# Side-chain variants of a nanobody modelled against a bacterial UBA domain-containing protein

Target, a bacterial UBA domain-containing protein (possibly a single domain): MKRISEINPLGNERPNPSEETREKLRRERLQREKDEGYQMLVELCNLGEYDMAQQLANRSCNWGYEIVDGIVMETID

Starting nanobody (VHH): QLQLVESGGGLVQAGGSMRLSCAASRNIVAGYMGWHRQAPGKQRELVAKIILTSTDYADSVKGRFTISRDNTKNTVYLQMNSLKVEDTAVYYCAAGNPQGNISYWGQGTQVTVSS

Computed backbone of the complex, before any changes:
């Protein structure tokens, strides 16, 4: 009885709740990492370490940053 | 590629105030953002610059002009107070690397200060 009621007979066409939760957690983690990367860039620039800030940004493509003409920009996606 | 679009220029009486805006087509996370101006018959000159949180100003505008940045809108502002006739110029927004090598210019906005 319980096992039948736990089955979603129409579930193939919609994400289950754990998938929606995992997607939310992934987005939140990415945003935290991006915010932390920004704060590291701020700290380096406050110290006058502009070359190190550029190098950190170069290594941070997973945060959604890219380098265009020596300028660190957010990616368009 | 990056596009910069200035706005907010126009005619103002001496002693007045004006705020210029520069909208960037992308969010600049680390780099040079600045305002330059060119009066008729003169060379373009730096007015104000910001590199992340660090600001600097030309001596002729210190105490009267303020550069600021709103990262949530990809916009840099120049607040100009106590305007003088000699502030009359085309004002350009600029962007470049953190060392100050400029790669992008806006098209400029005219500021005219009448006595």
């Amino acid at each position: 009885m319980k096992r039948i009621s736990e089955i979603n007979p129409l579930g193939n066409e919609r994400p289950n709740p754990s998938e929606e939760t995992r997607e939310k957690l992934r987005r939140e983690r990415l945003q935290r990492e991006k915010d932390e990367g920004y704060q590291m860039l701020v700290e380096l620039c406050n110290l006058g370490e502009y070359d190190m800030a550029q190098q950190l940004a170069n290594r941070s493509c997973n945060w959604g940053y890219e380098i265009v003409d020596g300028i660190v920009m957010e990616t368009i996606d | 590629q990056l596009q910069l679009v200035e706005s907010g220029g126009g005619l103002v009486q001496a002693g007045g105030s004006m705020r210029l805006s520069c909208a960037a087509s992308r969010n600049i996370v680390a780099g040079y953002m600045g305002w330059h101006r060119q009066a008729p018959g003169k060379q373009r000159e730096l007015v104000a610059k910001i590199i992340l949180t660090s600001t600097d100003y030309a001596d002729s505008v210190k105490g009267r002009f303020t550069i600021s940045r709103d990262n949530t809108k990809n916009t840099v502002y120049l607040q100009m107070n106590s305007l003088k006739v000699e502030d009359t110029a085309v004002y350009y927004c600029a962007a470049g690397n953190p060392q100050g090598n400029i790669s992008y210019w806006g098209q400029g906005t005219q500021v005219t200060v009448s006595s």

The site combined a target strand region, including Ile71 to Glu74, with a helical face bearing Tyr38, Val42 and Tyr50. The binder's CDR1 paired with the backbone of target Val72 and Glu74, CDR2 reached Val42, and CDR3 lay against Tyr50 and Asp69 to Ile71. Numbering is sequential along each chain and follows no antibody scheme.

All structures and outcomes were computed, and none was measured. Each mutant was built from the best design so far, the incumbent, and compared with it.

## p.Gly96Met

Binder Gly96, in CDR3, only grazed target Ile71. The methionine mutant underperformed in silico and was set aside. It could not be placed reliably on the target, possibly because this position had little room for a side chain.

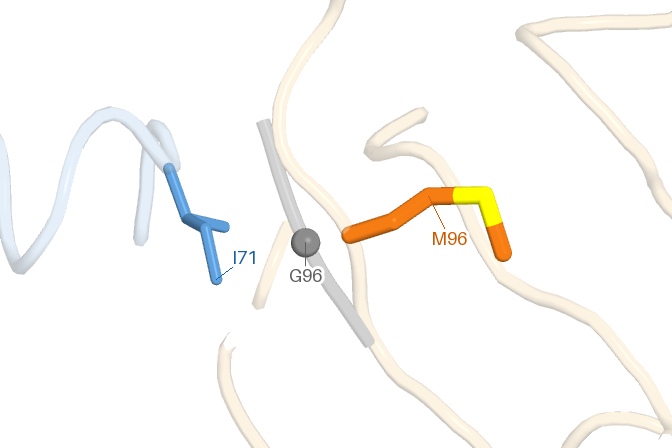
p.Gly96Met laid onto the incumbent's pose near target Ile71, with old residues gray, new ones orange and target residues blue in all close-ups. Throughout, dashed lines are the polar contacts of just the one model drawn; the text goes by what most predictions agree on, which may be fewer bonds.

## p.Ile28Leu

In CDR1, binder Ile28 rested against target Ile71. The calculation disfavored leucine, so isoleucine stayed. No dependable binding geometry emerged. Since both residues are hydrophobic and equal in size, the branching of isoleucine may have mattered for packing or for an extended backbone.

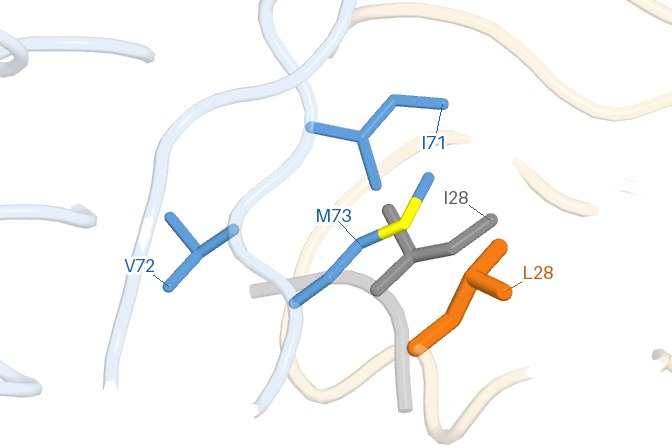
p.Ile28Leu beside target Ile71, Val72 and Met73.

## p.Tyr32Ser, p.Pro98Phe and p.Gln99Tyr

Binder Tyr32, in CDR1, had no persistent target contact, while in CDR3 Pro98 lay against target Tyr50 and Gln99 brushed it. This mutant outperformed the start in silico and became the incumbent.

Phe98 contacted target Cys45, Tyr50, Ala53 and Gln54, Tyr99 hydrogen-bonded to Asp51, and binder Leu52 gained contact with Leu41. Ser32 remained unengaged. Broader coverage of the helical face by the phenyl ring was a plausible cause, although no change was isolated.

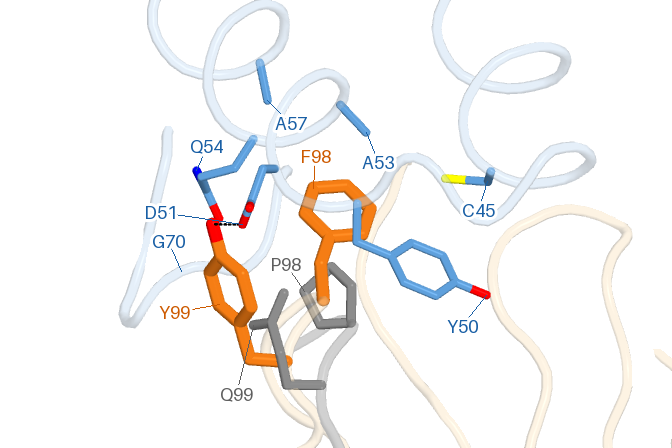
p.Pro98Phe and p.Gln99Tyr among target Cys45, Tyr50, Asp51, Ala53 and Gln54.

## p.Tyr104Arg

Binder Tyr104, in CDR3, hydrogen-bonded to target Asp69 and lay across Asp69 and Ile71. Arginine made a poorer predicted binder and was not kept. It formed a salt bridge with Asp69 but gave up Ile71, and binder Leu52 lost contact with target Tyr38, Leu41 and Val42. The charge pair apparently did not compensate for the lost packing.

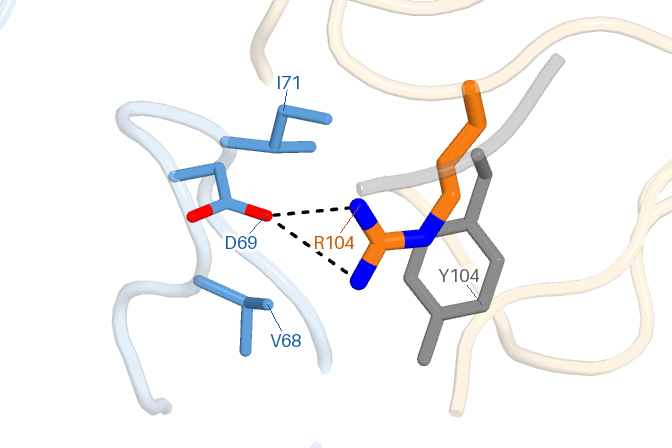
p.Tyr104Arg with target Val68, Asp69 and Ile71.

## p.Phe98Asn

The ring of binder Phe98 touched target Cys45, Tyr50, Ala53 and Gln54. Asparagine was strongly disfavored by the calculation, leaving the incumbent in place. The mutant had no convincing docked position, suggesting that a small polar amide could not replace a broad nonpolar ring on this face.

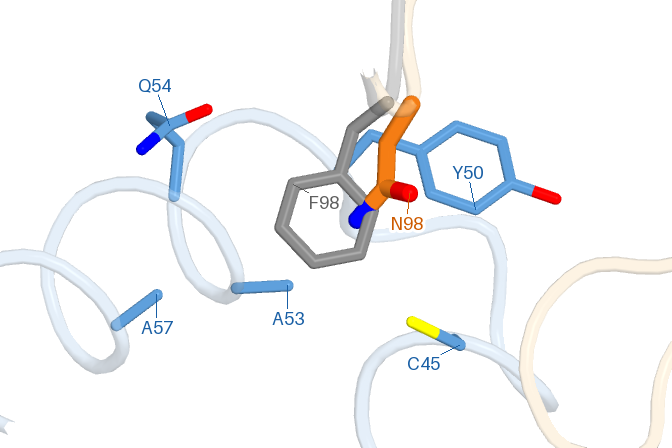
p.Phe98Asn superposed on the incumbent's pose, near target Cys45, Tyr50, Ala53 and Gln54.

## p.Ala95Val

Binder Ala95, at the base of CDR3, made marginal contact with target Ile71. The valine mutant performed about equally in silico and was not adopted. Val95 met Ile71 more fully, but this extra hydrophobic contact brought no evident advantage.

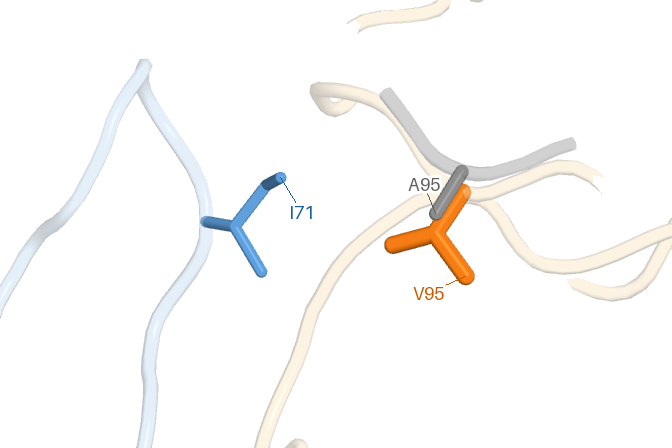
p.Ala95Val next to target Ile71.

## p.Ala30Met and p.Ser103Arg

Binder Ala30, in CDR1, touched target Val72 and paired with its backbone, while Ser103, in CDR3, contacted Asp69. The mutant underperformed by a wide margin in silico and was dropped. Its placement was uncertain. Methionine may have crowded the paired strands, but an effect of arginine could not be excluded.

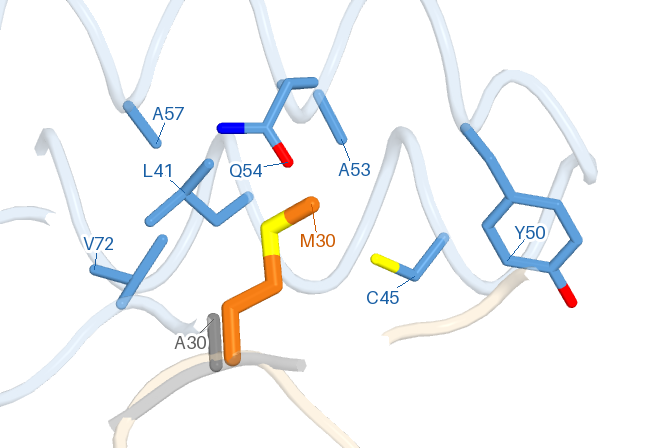
p.Ala30Met with target Leu41, Cys45, Tyr50 and Val72.

## p.Gly96Gln, p.Asn97Asp and p.Phe98Ser

In the binder's CDR3, Gly96 skimmed target Ile71, Asn97 lay against Gly70, and Phe98 covered the patch around Cys45 and Tyr50. Replacing all three gave a far poorer predicted binder, which was discarded. No reliable complex was obtained. Loss of the ring could have sufficed, as with p.Phe98Asn, although bulk at 96 or a negative charge near target Asp69 may have contributed.

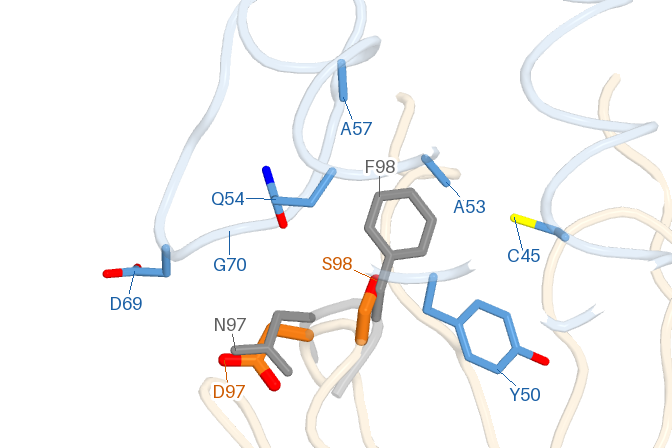
p.Phe98Ser and p.Asn97Asp laid onto the incumbent's pose, near target Cys45, Tyr50, Asp69 and Gly70.

## p.Tyr99Gln

Binder Tyr99 hydrogen-bonded to target Asp51, and this change restored the starting glutamine. The calculation favored the mutant, which became the incumbent.

Gln99 hydrogen-bonded to the backbone of target Cys45 and rested on Tyr50. Binder Phe98 gained Val42 and Asn46, and Asn97 gained Tyr50, whereas Leu52 lost Tyr38, Leu41 and Cys45. The slimmer, flexible amide probably let CDR3 settle differently against the helical face. The earlier gain therefore had not required Tyr99.

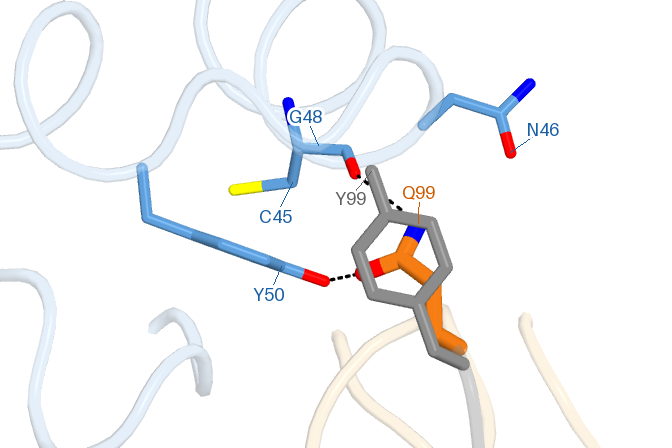
p.Tyr99Gln with target Cys45, Asn46, Gly48 and Tyr50, the previous binder laid onto the new pose.

## p.Ala30Tyr and p.Tyr104Asn

Binder Ala30 paired with target Val72, and Tyr104 engaged Asp69 and Ile71. This combination was heavily disfavored by the calculation and went no further.

Tyr30 kept the backbone pairing, reached target Val42 and Cys45, and hydrogen-bonded to Asn46. Asn104, however, had no lasting contact, binder Phe98 lost Val42 and its backbone bond to Tyr50, and Gln99 lost its bond to Cys45. Tyr30 may have displaced CDR3, compounding the loss of the ring at 104.

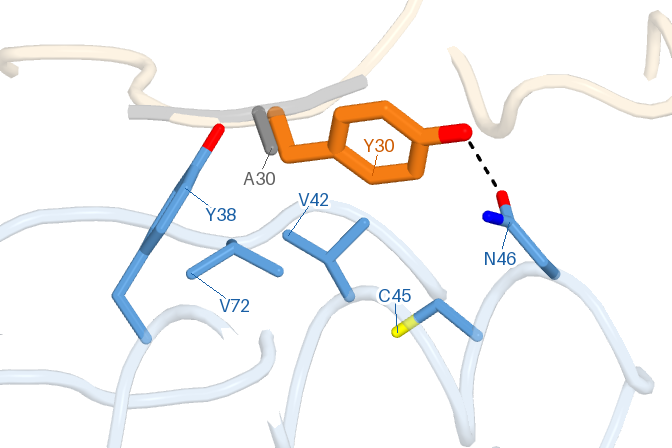
p.Ala30Tyr among target Tyr38, Val42, Cys45, Asn46 and Val72.

## p.Phe98Ala, p.Gln99Asn and p.Ile102Pro

Binder Phe98 spanned target Val42, Cys45, Asn46 and Tyr50, Gln99 engaged Cys45 and Tyr50, and Ile102, also in CDR3, had no stable partner. The mutant greatly underperformed in silico, and the incumbent stood.

Ala98 only grazed target Tyr50, Gln54 and Gly70, Asn99 brushed Asp51, and Pro102 remained unengaged. Binder Ile51 and Leu52 gained helical contacts, but Val29, Asn97 and Ser103 lost Tyr38, Tyr50 and Asp69, respectively. The shorter side chains probably loosened CDR3, and proline may also have reshaped it.

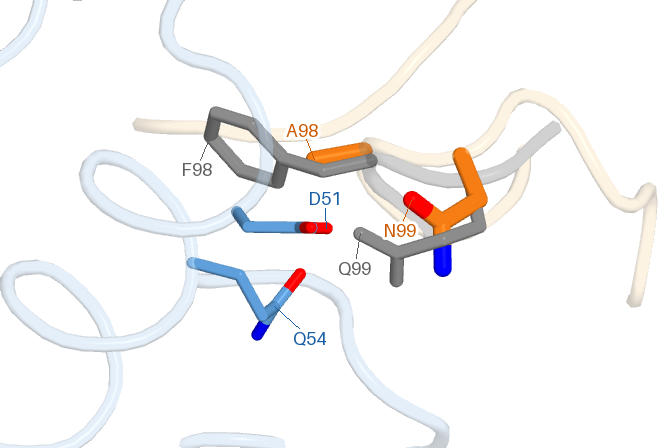
p.Phe98Ala and p.Gln99Asn near target Asp51 and Gln54, with the incumbent laid onto the mutant's pose.

## p.Arg26Leu and p.Leu52Ile

Binder Arg26, in CDR1, formed a salt bridge with target Glu66, hydrogen-bonded to the Glu74 backbone, and lay along Met73 and Ile76. In CDR2, Leu52 touched target Val42. The result was a poorer predicted binder, and neither change was kept. Leu26 retained the nonpolar contacts and Ile52 still met Val42, so loss of arginine's polar interactions was the likelier cause.

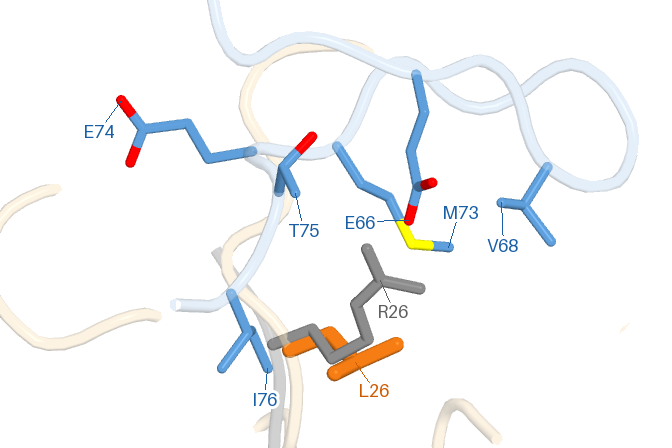
p.Arg26Leu with target Glu66, Met73, Glu74 and Ile76.

## p.Asn27Arg and p.Val29Ala

In CDR1, binder Asn27 touched target Glu74, paired with its backbone and made a further hydrogen bond to it. Val29 paired with target Val72 and also contacted Tyr38, Tyr65, Met73 and Glu74. The mutant outperformed the incumbent in silico and replaced it.

Both backbone pairings persisted. Arg27 lost the further bond and formed no salt bridge. Ala29 gave up Met73 and Glu74 but made a backbone hydrogen bond to Tyr38, while binder Gln99 gained one to target Tyr50. A positive charge may have suited this acidic region, but the contacts did not clearly explain the gain or assign it to either change.

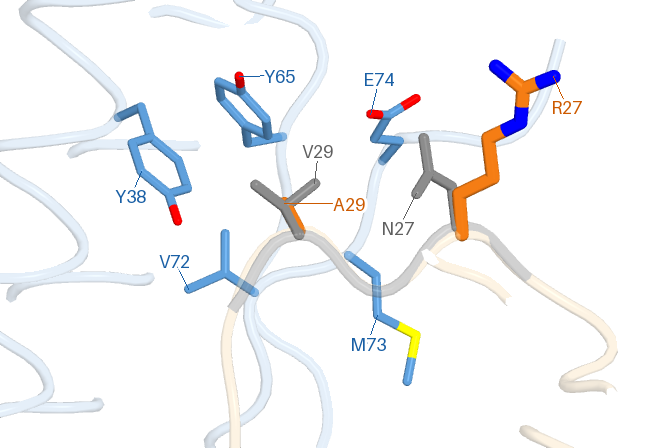
p.Val29Ala and p.Asn27Arg against target Tyr38, Tyr65, Val72, Met73 and Glu74.

## p.Arg26Lys, p.Asn97Tyr and p.Phe98Glu

Binder Arg26 bridged to target Glu66, Asn97 touched Tyr50 and Gly70, and Phe98 covered the helical face. The calculation strongly disfavored this mutant, and it was abandoned. It lacked a trustworthy binding geometry. A carboxylate in place of the nonpolar ring was a likely liability, although the three effects could not be separated.

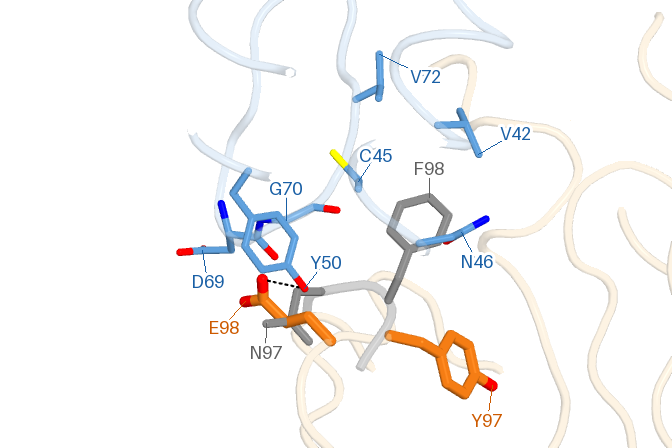
p.Phe98Glu and p.Asn97Tyr with target Val42, Cys45, Asn46, Tyr50 and Gly70.

## p.Arg26Met, p.Arg27Tyr and p.Ser103Lys

Binder Arg26 engaged target Glu66, Met73, Glu74 and Ile76, Arg27 paired with Glu74, and Ser103 touched Asp69. The mutant underperformed in silico and was not retained. Met26 kept only Met73, Tyr27 preserved the pairing and added Ile76, and binder Ile28 gained Met73. Lys103 met Asp69 without a salt bridge. As with leucine at 26, losing the polar interactions there may have been costly.

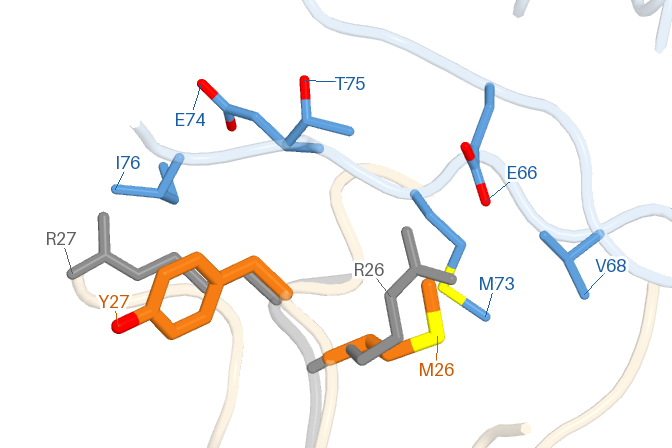
p.Arg26Met and p.Arg27Tyr beside target Glu66, Met73, Glu74 and Ile76.

## p.Phe98Ile

Binder Phe98 contacted target Val42, Cys45, Asn46 and Tyr50, with a backbone hydrogen bond to the last. Isoleucine yielded a poorer predicted binder, so phenylalanine remained. Ile98 instead touched target Ala53 and made a backbone hydrogen bond to Gln54, while binder Asn97 and Gln99 lost Tyr50. Hydrophobicity alone seemed insufficient without the ring's reach and flat shape.

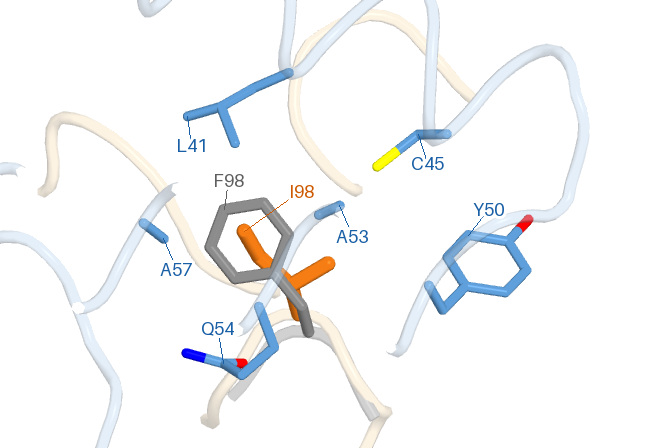
p.Phe98Ile near target Cys45, Tyr50, Ala53 and Gln54, with the incumbent laid onto the mutant's pose.

## p.Arg27Ala, p.Ile28Asn and p.Gly96Asp

Binder Arg27 paired with target Glu74, Ile28 rested on Ile71, and Gly96 lightly touched the same residue. This mutant was sharply disfavored by the calculation and was discarded. No well-defined complex resulted. Polar groups beside hydrophobic Ile71 were plausibly harmful, and the earlier nonpolar changes at 28 and 96 suggested that shape also mattered.

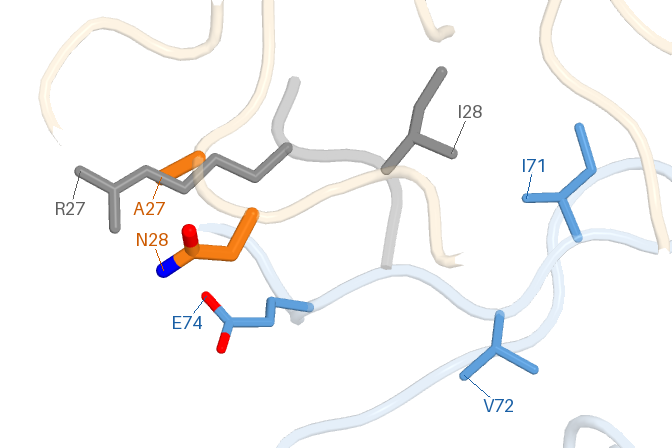
p.Arg27Ala and p.Ile28Asn with target Ile71, Val72 and Glu74.

## p.Ala29Val and p.Phe98Ala

Binder Ala29 engaged target Tyr38, Tyr65 and Val72, while Phe98 lay across Val42, Cys45, Asn46 and Tyr50. The pair produced a far poorer predicted binder and was not carried forward. Val29 reproduced alanine's contacts, and binder Ala30 exchanged target Tyr38 for Val42. Ala98 kept only the backbone bond to Tyr50, pointing to the missing ring as the probable main cause.

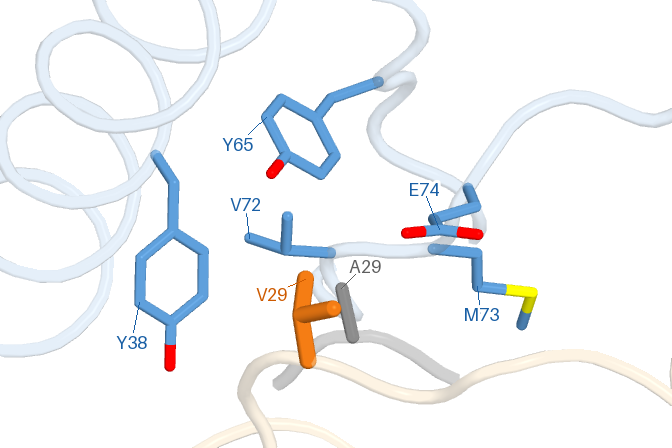
p.Ala29Val among target Tyr38, Tyr65, Val72, Met73 and Glu74.

## Final sequence and target preferences

The best design overall was the last incumbent: QLQLVESGGGLVQAGGSMRLSCAASRRIAAGSMGWHRQAPGKQRELVAKIILTSTDYADSVKGRFTISRDNTKNTVYLQMNSLKVEDTAVYYCAAGNFQGNISYWGQGTQVTVSS

It carried p.Asn27Arg, p.Val29Ala, p.Tyr32Ser and p.Pro98Phe. It was a far better predicted binder than the start, and its interface was modelled with moderate confidence.

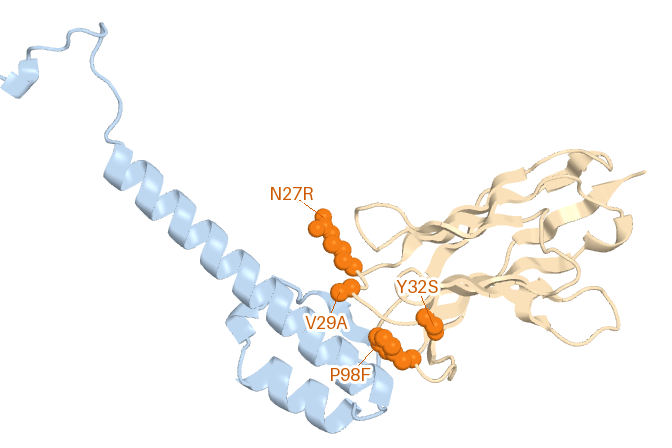
The final complex, with the target pale blue, the binder pale orange and side chains that differ from the start as orange spheres.

Along the target strand, the predictions favored backbone pairing of binder residues 27, 29 and 30 with target Glu74 and Val72. The preferred binder had Arg26 bridging to target Glu66, branched Ile28 against Ile71, and a small residue at 30. Arg27 and Ala29 were favored as a pair. On the helical face, the predictions favored aromatic binder Phe98 across target Val42, Cys45, Asn46 and Tyr50, with Gln99 supplying hydrogen bonds alongside. Binder Tyr104 suited its site by offering both a hydrogen bond to target Asp69 and a ring against Ile71.

The calculations argued against small, polar or aliphatic replacements for binder Phe98, and against leucine at 28, bulk at 96 and loss of the ring at 104. Large residues at 30 and removal of Arg26 were also disfavored, though only tested alongside other changes.